# Designing a minibinder for a DUF192 protein

A phenylalanine sits on a helix of the target, a DUF192 domain-containing protein from Idiomarina tyrosinivorans. Near it lie leucine and isoleucine side chains, and strands and loops bearing arginines, tyrosines and a histidine. All structures and binding outcomes here come from computational prediction, not measurement.

Target: MQGAQTLWPRATLMKQFSQRLIGLIGRQHLHADEAYWFPYCRAIHTFGMQQPLDLIAVDKGMQIVAVERFVLPNRSCRFRGAYGVIETLAGCYWPLEHWIGRVLTIEQGGSDESNSCRIDLCER

Starting binder: NELEFYVGFGMSFFDIMLENNGKEISKKEYLEFIKDMFFGYESDFYKELIKELKKELEKKLKKQ

Co-folded model of the target and the binder:
């Protein structure tokens, strides 16, 4: 991935059925370099959360199609046309709104956990 | 049983969505949200969960 920029080096693949309903309930003290990648997802909730989130929806080609910032706890969001959603701590440094249409890649492996991944912004 | 637990969780989720919207949320809107949450995810358990949620939601709405 020459020229790729890492956006979230400490991401987690959320592939389990139950993770869709539970979401991130019970997770506290999220850090800015963490993200949670939910493939095959068009809607999320923040019920039971203690921190606000930034949400990034991608389409089938992994293009960013929507960004929602500072989503408070106890909310729900739908992203029509999404094929997956990334959840991260609110206040993400990256200018994501300017990157709608850009492509993300998910790089698995390279950590101590089997579901660990890295989320990169593909070079144009 | 595992199915019963998740049916209960899903019905509690309906109540929370209704509360947060400050209005009625339709059966259709709730079910579409659940389906969007599991978009593209296919398993026998998921299909059975959706089936049971429809049944429980219909019961709840008829009582009202």
């Amino acid at each position: 991935m020459q020229g790729a920029q890492t956006l979230w080096p400490r991401a987690t693949l959320m592939k389990q059925f139950s993770q869709r309903l539970i979401g991130l309930i019970g997770r506290q003290h999220l850090h800015a370099d963490e993200a949670y990648w939910f493939p095959y997802c068009r809607a999320i909730h923040t019920f039971g959360m203690q921190q606000p989130l930034d949400l990034i929806a991608v389409d089938k080609g992994m293009q960013i199609v929507a960004v929602e910032r500072f989503v408070l706890p106890n909310r729900s969001c739908r992203f029509r046309g999404a094929y997956g959603v990334i959840e991260t701590l609110a206040g993400c440094y990256w200018p994501l709104e300017h990157w709608i249409g850009r492509v993300l890649t998910i790089e698995q492996g390279g950590s101590d956990e089997s579901n660990s991944c890295r989320i990169d912004l593909c070079e144009r | 049983n595992e199915l019963e637990f998740y049916v209960g969780f899903g019905m509690s989720f309906f109540d929370i969505m209704l509360e947060n919207n400050g209005k009625e949320i339709s059966k259709k809107e709730y079910l579409e949200f659940i389906k969007d949450m599991f978009f593209g995810y296919e398993s026998d358990f998921y299909k059975e969960l959706i089936k049971e949620l429809k049944k429980e939601l219909e019961k709840k709405l008829k009582k009202q």

The 64-residue binder begins without a reliable predicted placement on the target. Each variant changes the incumbent, the best design so far, and is compared with it.

## The binder's first two helices and the following loop

Problem. What does M17F+M37Y, in helices 1 and 2, do to the starting design?

Solution. It ranks lower, so the start stays. Both methionines become stiffer aromatic residues, but neither design docks convincingly, leaving no contacts to explain the difference.

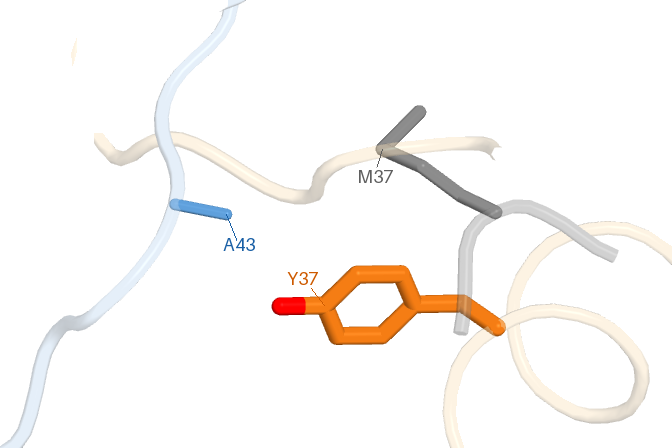
M37Y near target A43, with the old binder overlaid on the new pose; old side chains are gray, new ones orange and target residues blue. Each close-up shows one of several predicted models, with close polar atoms joined by dashes; only those that persist from model to model count as bonds in the text.

Problem. How does Y6M+M37F+F38H, spanning both helices and the loop, fare?

Solution. It comes out behind in the prediction. Rings are removed, added and exchanged, yet placement stays uncertain and the cause is unknown.

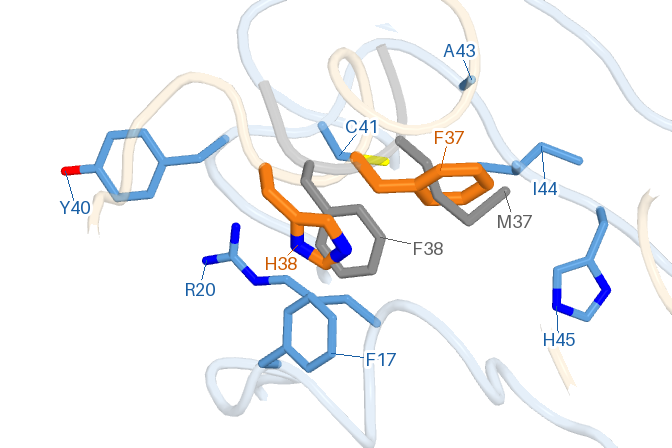
M37F+F38H with target F17, R20, Y40, A43 and H45.

Problem. What follows from F13I+N20F in helix 1, together with F39L in the loop?

Solution. Predicted affinity is higher, and this becomes the incumbent. A defined pose appears: binder I13 meets target H45, and binder F20 lies against target N74 and R75. Binder L39 nestles among target Y40, C41, R42 and Y83, forming a backbone-to-backbone hydrogen bond with Y40. Leucine may fit there better than a rigid ring, but the changes share the credit.

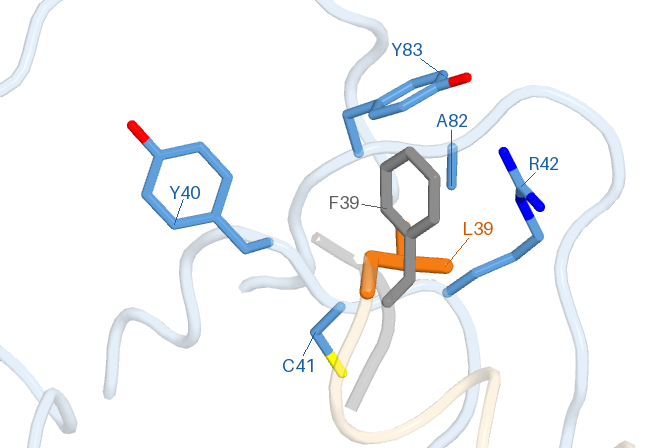
F39L with target Y40, C41, R42, A82 and Y83.

Problem. What is the effect of F9L+M17H, both in helix 1?

Solution. The variant is predicted to bind worse. Binder F9 covers target L21, I22 and I25, whereas the smaller leucine misses I25. Binder H17 hydrogen-bonds to target S76, which methionine only grazes. The new bond may not repay the lost nonpolar surface and the cost of stripping water from histidine.

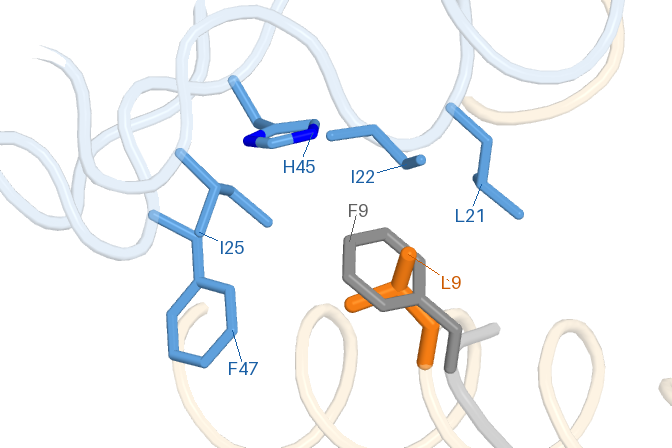
F9L with target L21, I22, I25, H45 and F47.

Problem. How does the loop respond to F38Y+L39K?

Solution. Predicted affinity is far lower, and the pose becomes unreliable. In the incumbent, binder F38 rests against target F17, R20 and L21, while L39 sits by target Y40 and Y83. A hydroxyl or a charge could be costly to bury here, especially lysine beside target R42.

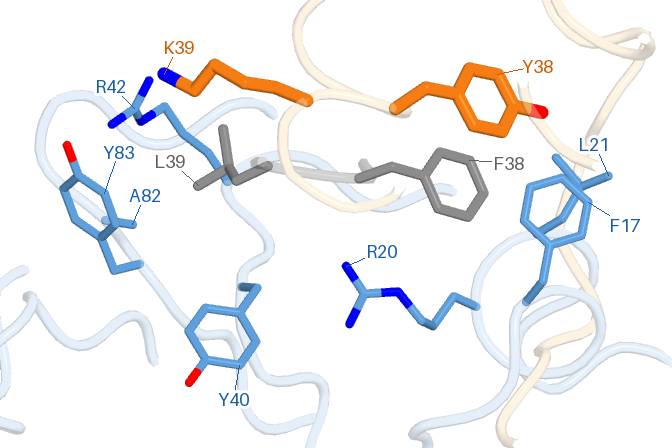
F38Y+L39K overlaid on the earlier pose, with target F17, R20, L21, Y40 and R42.

## Around the target's helix and its Y40 loop

Problem. Where does F45W+L49M, in binder helix 3, rank?

Solution. It ranks about level, and the incumbent stays. Both positions touch target F17 before and after, suggesting that this contact accepts several hydrophobic shapes.

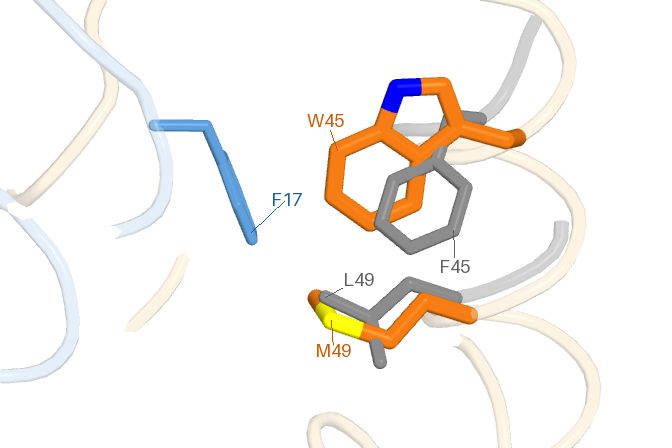
F45W+L49M with target F17.

Problem. What happens with F5L+Y6R in helix 1?

Solution. The variant falls far behind in the prediction and has no dependable pose. Binder F5 has no persistent target contact in the incumbent, but Y6 lies against target F17, S18 and L21. Arginine may suit that patch poorly, though F5L could also disturb the binder's fold.

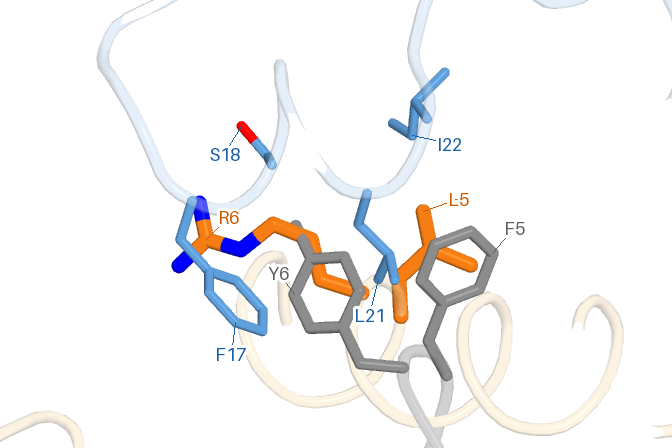
F5L+Y6R with target F17, S18, L21 and I22.

Problem. How does F20I+F38N+L39I, in helix 1 and the loop, compare?

Solution. It is predicted to bind much worse, with no clear placement. It removes the binder rings that meet target N74 and F17, and shifts the branch point of side chain 39 toward the backbone that bonds to target Y40. Any of these could be responsible.

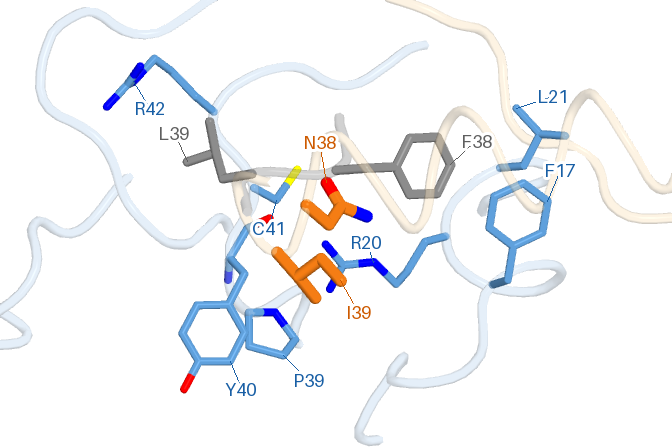
F38N+L39I overlaid on the earlier pose, with target F17, R20, L21, Y40 and R42.

Problem. What about Y6K+L39V, again in helix 1 and the loop?

Solution. This ranks far lower, and docking turns uncertain. Lysine replaces the tyrosine beside target S18 and L21, while valine may be too short to reach target Y83 as leucine does. Their effects cannot be separated.

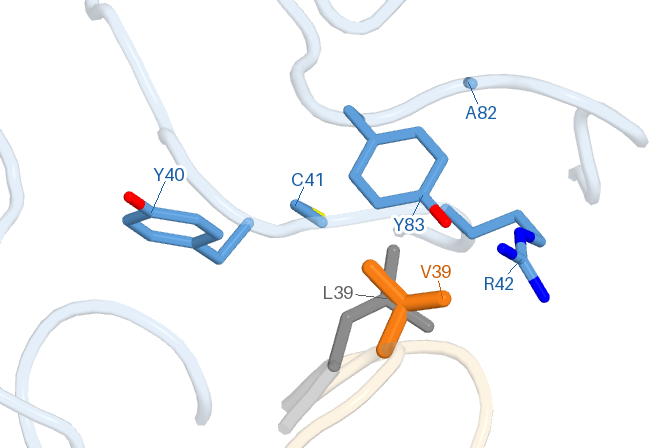
L39V with target Y40, C41, R42, A82 and Y83.

Problem. What does G40D+L49F, in the loop and helix 3, produce?

Solution. Predicted affinity is much higher, making this the incumbent. Where glycine has no lasting contact, binder D40 forms a salt bridge with target R20 and touches target Y40. Binder F49 keeps leucine's contact with target F17 and also reaches L21. Binder Y41 gains contact with target R20 and a hydrogen bond to F17's backbone, while binder D36 stops packing against target A43. Charge pairing and wider hydrophobic coverage may both help.

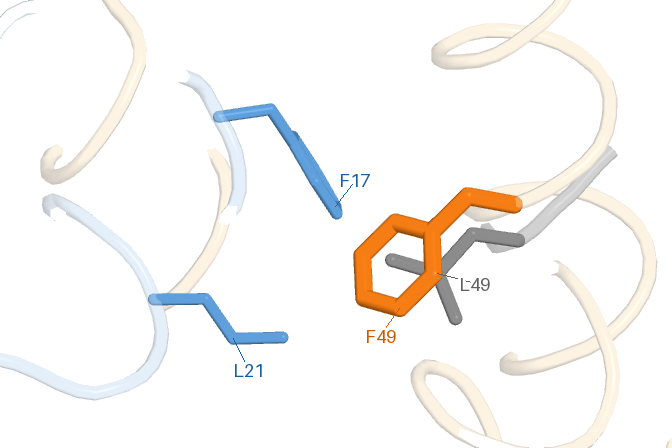
L49F with target F17 and L21.

## The target's strands and the binder's helix 2

Problem. How does D36N+L39F, in helix 2 and the loop, perform?

Solution. It comes out far behind in the prediction, with its placement in doubt. Incumbent D36 makes backbone hydrogen bonds with target R42 and A43 and a salt bridge with target R78. Asparagine lacks the charge for that bridge, and position 39 returns to the ring found in the early, undocked designs. Both plausibly hurt.

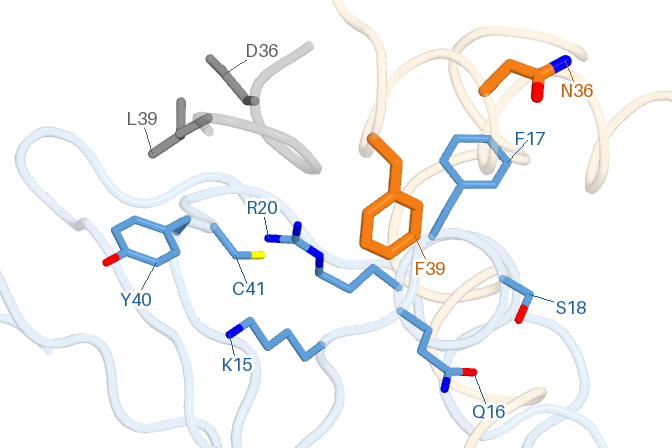
D36N+L39F overlaid on the earlier pose, with target F17, S18, R20, Y40 and C41.

Problem. What comes of I16K+M37Q+D40G, across helices 1 and 2 and the loop?

Solution. Predicted affinity is about the same, so the incumbent remains. Binder K16 touches target F47 as isoleucine does. Binder Q37 keeps methionine's contact with target A43 but trades L21 and H45 for hydrogen bonding to target R20. Binder D36 swaps its backbone bond with A43 for packing. Glycine gives up the salt bridge to R20, so that bridge appears dispensable here, perhaps because Q37 compensates.

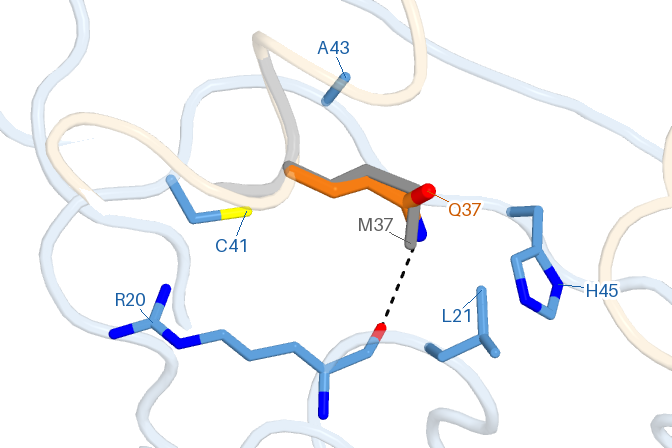
M37Q with target R20, L21, C41, A43 and H45.

Problem. Where does I13W+F20R+D36L, in helices 1 and 2, land?

Solution. It ranks much lower and cannot be placed reliably. Tryptophan may crowd target H45, arginine replaces the ring against target N74, and leucine cannot pair with target R78. No single cause is isolated.

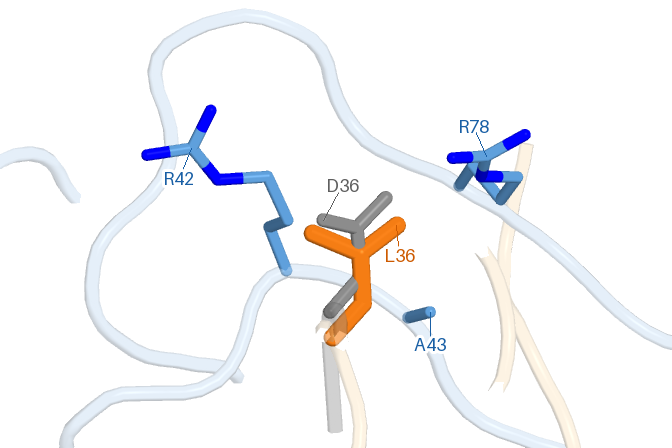
D36L overlaid on the earlier pose, with target R42, A43 and R78.

## Helix 1 against the target's helix and F47

Problem. What is the result of Y6D+I16F in helix 1?

Solution. The variant is predicted to bind better and becomes the incumbent. Binder D6 retains tyrosine's contacts with target F17, S18 and L21 and adds a hydrogen bond to S18. Binder F16 takes over the contact with target F47. Elsewhere, binder E2 hydrogen-bonds to target S18, F5 reaches target I22 and F9 reaches target H45, while binder Y41 lets go of target F17 and R20. The short aspartate may let helix 1 settle closer, though F16 may also contribute.

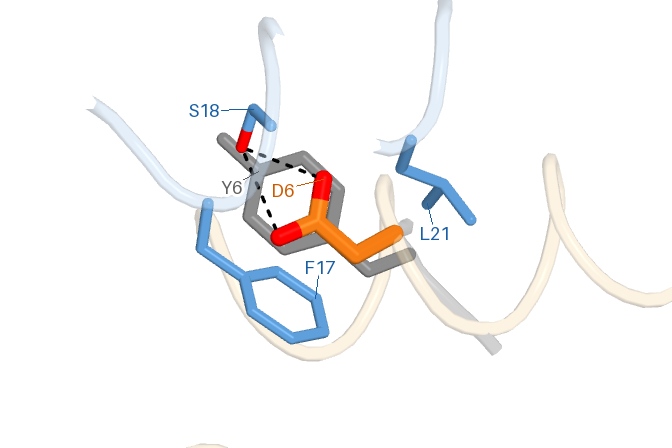
Y6D with target F17, S18 and L21.

Problem. How does the same helix take F9I+F16L?

Solution. The prediction is roughly a tie, and the incumbent is kept. Binder I9 holds target L21 and I22 but loses I25 and H45. Binder L16 still meets target F47, now joined by binder F20, while binder M37 leaves target H45. Neither replaced ring seems essential, which suggests that M17H may matter in the earlier F9L+M17H setback.

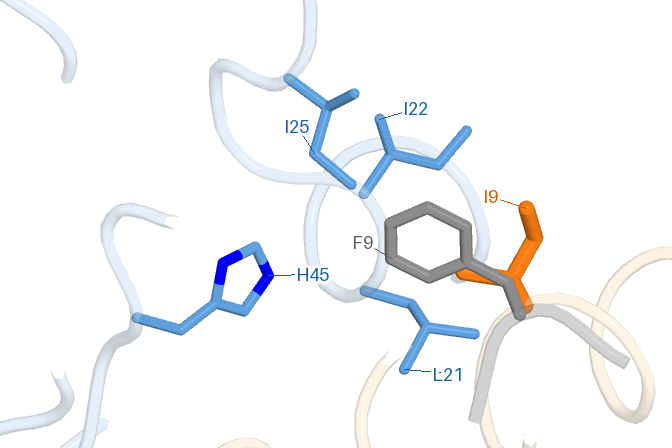
F9I with target L21, I22, I25 and H45.

## Binder position 37 and its surroundings

Problem. What does M37Q+Y46F, in helices 2 and 3, do?

Solution. Predicted affinity is far lower, with no trustworthy pose. Incumbent M37 lies against target L21, A43 and H45, and Y46 against target F17. Since glutamine is tolerated in I16K+M37Q+D40G, the cause could be the missing tyrosine hydroxyl or glutamine's different surroundings.

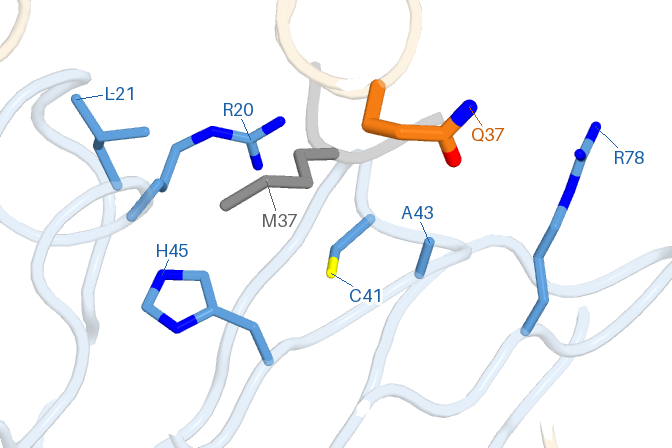
M37Q with target R20, L21, A43, H45 and R78.

Problem. How does M37Q fare with the loop changes I25V+S43D?

Solution. It is predicted to bind far worse, and the pose again dissolves. Neither binder I25 nor S43 touches the target consistently, so suspicion falls on the loss of methionine's packing. Glutamine may be acceptable only in certain settings, such as alongside binder G40, although effects on the fold remain possible.

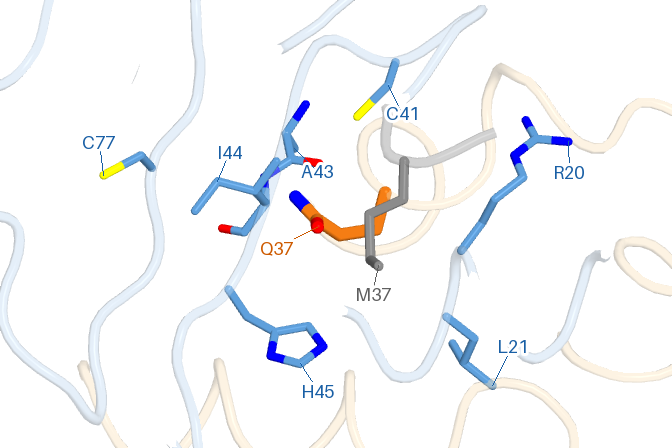
M37Q overlaid on the earlier pose, with target R20, L21, A43, I44 and H45.

## What the target wants

The best design carries Y6D+F13I+I16F+N20F+F39L+G40D+L49F. It ranks far higher than the start and has a confidently predicted interface.

Final binder: NELEFDVGFGMSIFDFMLEFNGKEISKKEYLEFIKDMFLDYESDFYKEFIKELKKELEKKLKKQ

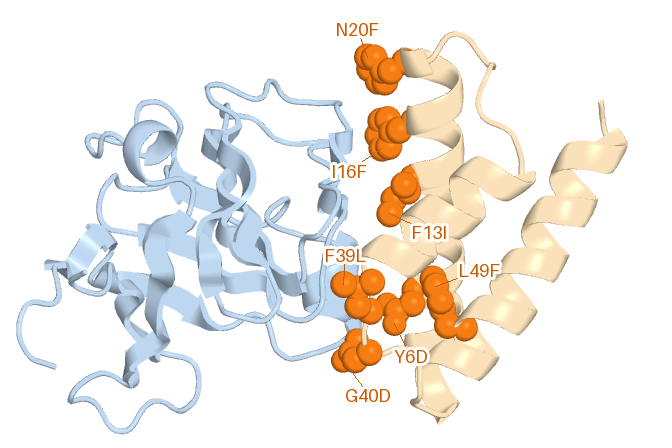
The final complex, with the target pale blue, the binder pale orange and changed side chains as orange spheres.

The predictions favor hydrophobic cover for target F17 and L21, with binder F38, Y46 and F49 around F17 and M37 against L21. Binder I13 and F33 meet target H45, and F20 meets N74. Positions 9, 16, 45 and 49 accept some variety in nonpolar shape, and 16 even tolerates lysine in one combination.

They also favor leucine at 39 beside target Y40 and Y83, and acidic side chains by polar partners: binder D36 with target R78, D6 and E2 with S18, and, less critically, D40 with R20.

The changes to avoid are positive charge at 6, loss of the acid at 36, replacement of F38 or L39, and glutamine at 37 in the final design. These warnings all come from combined changes, so each is an inference about predicted binding.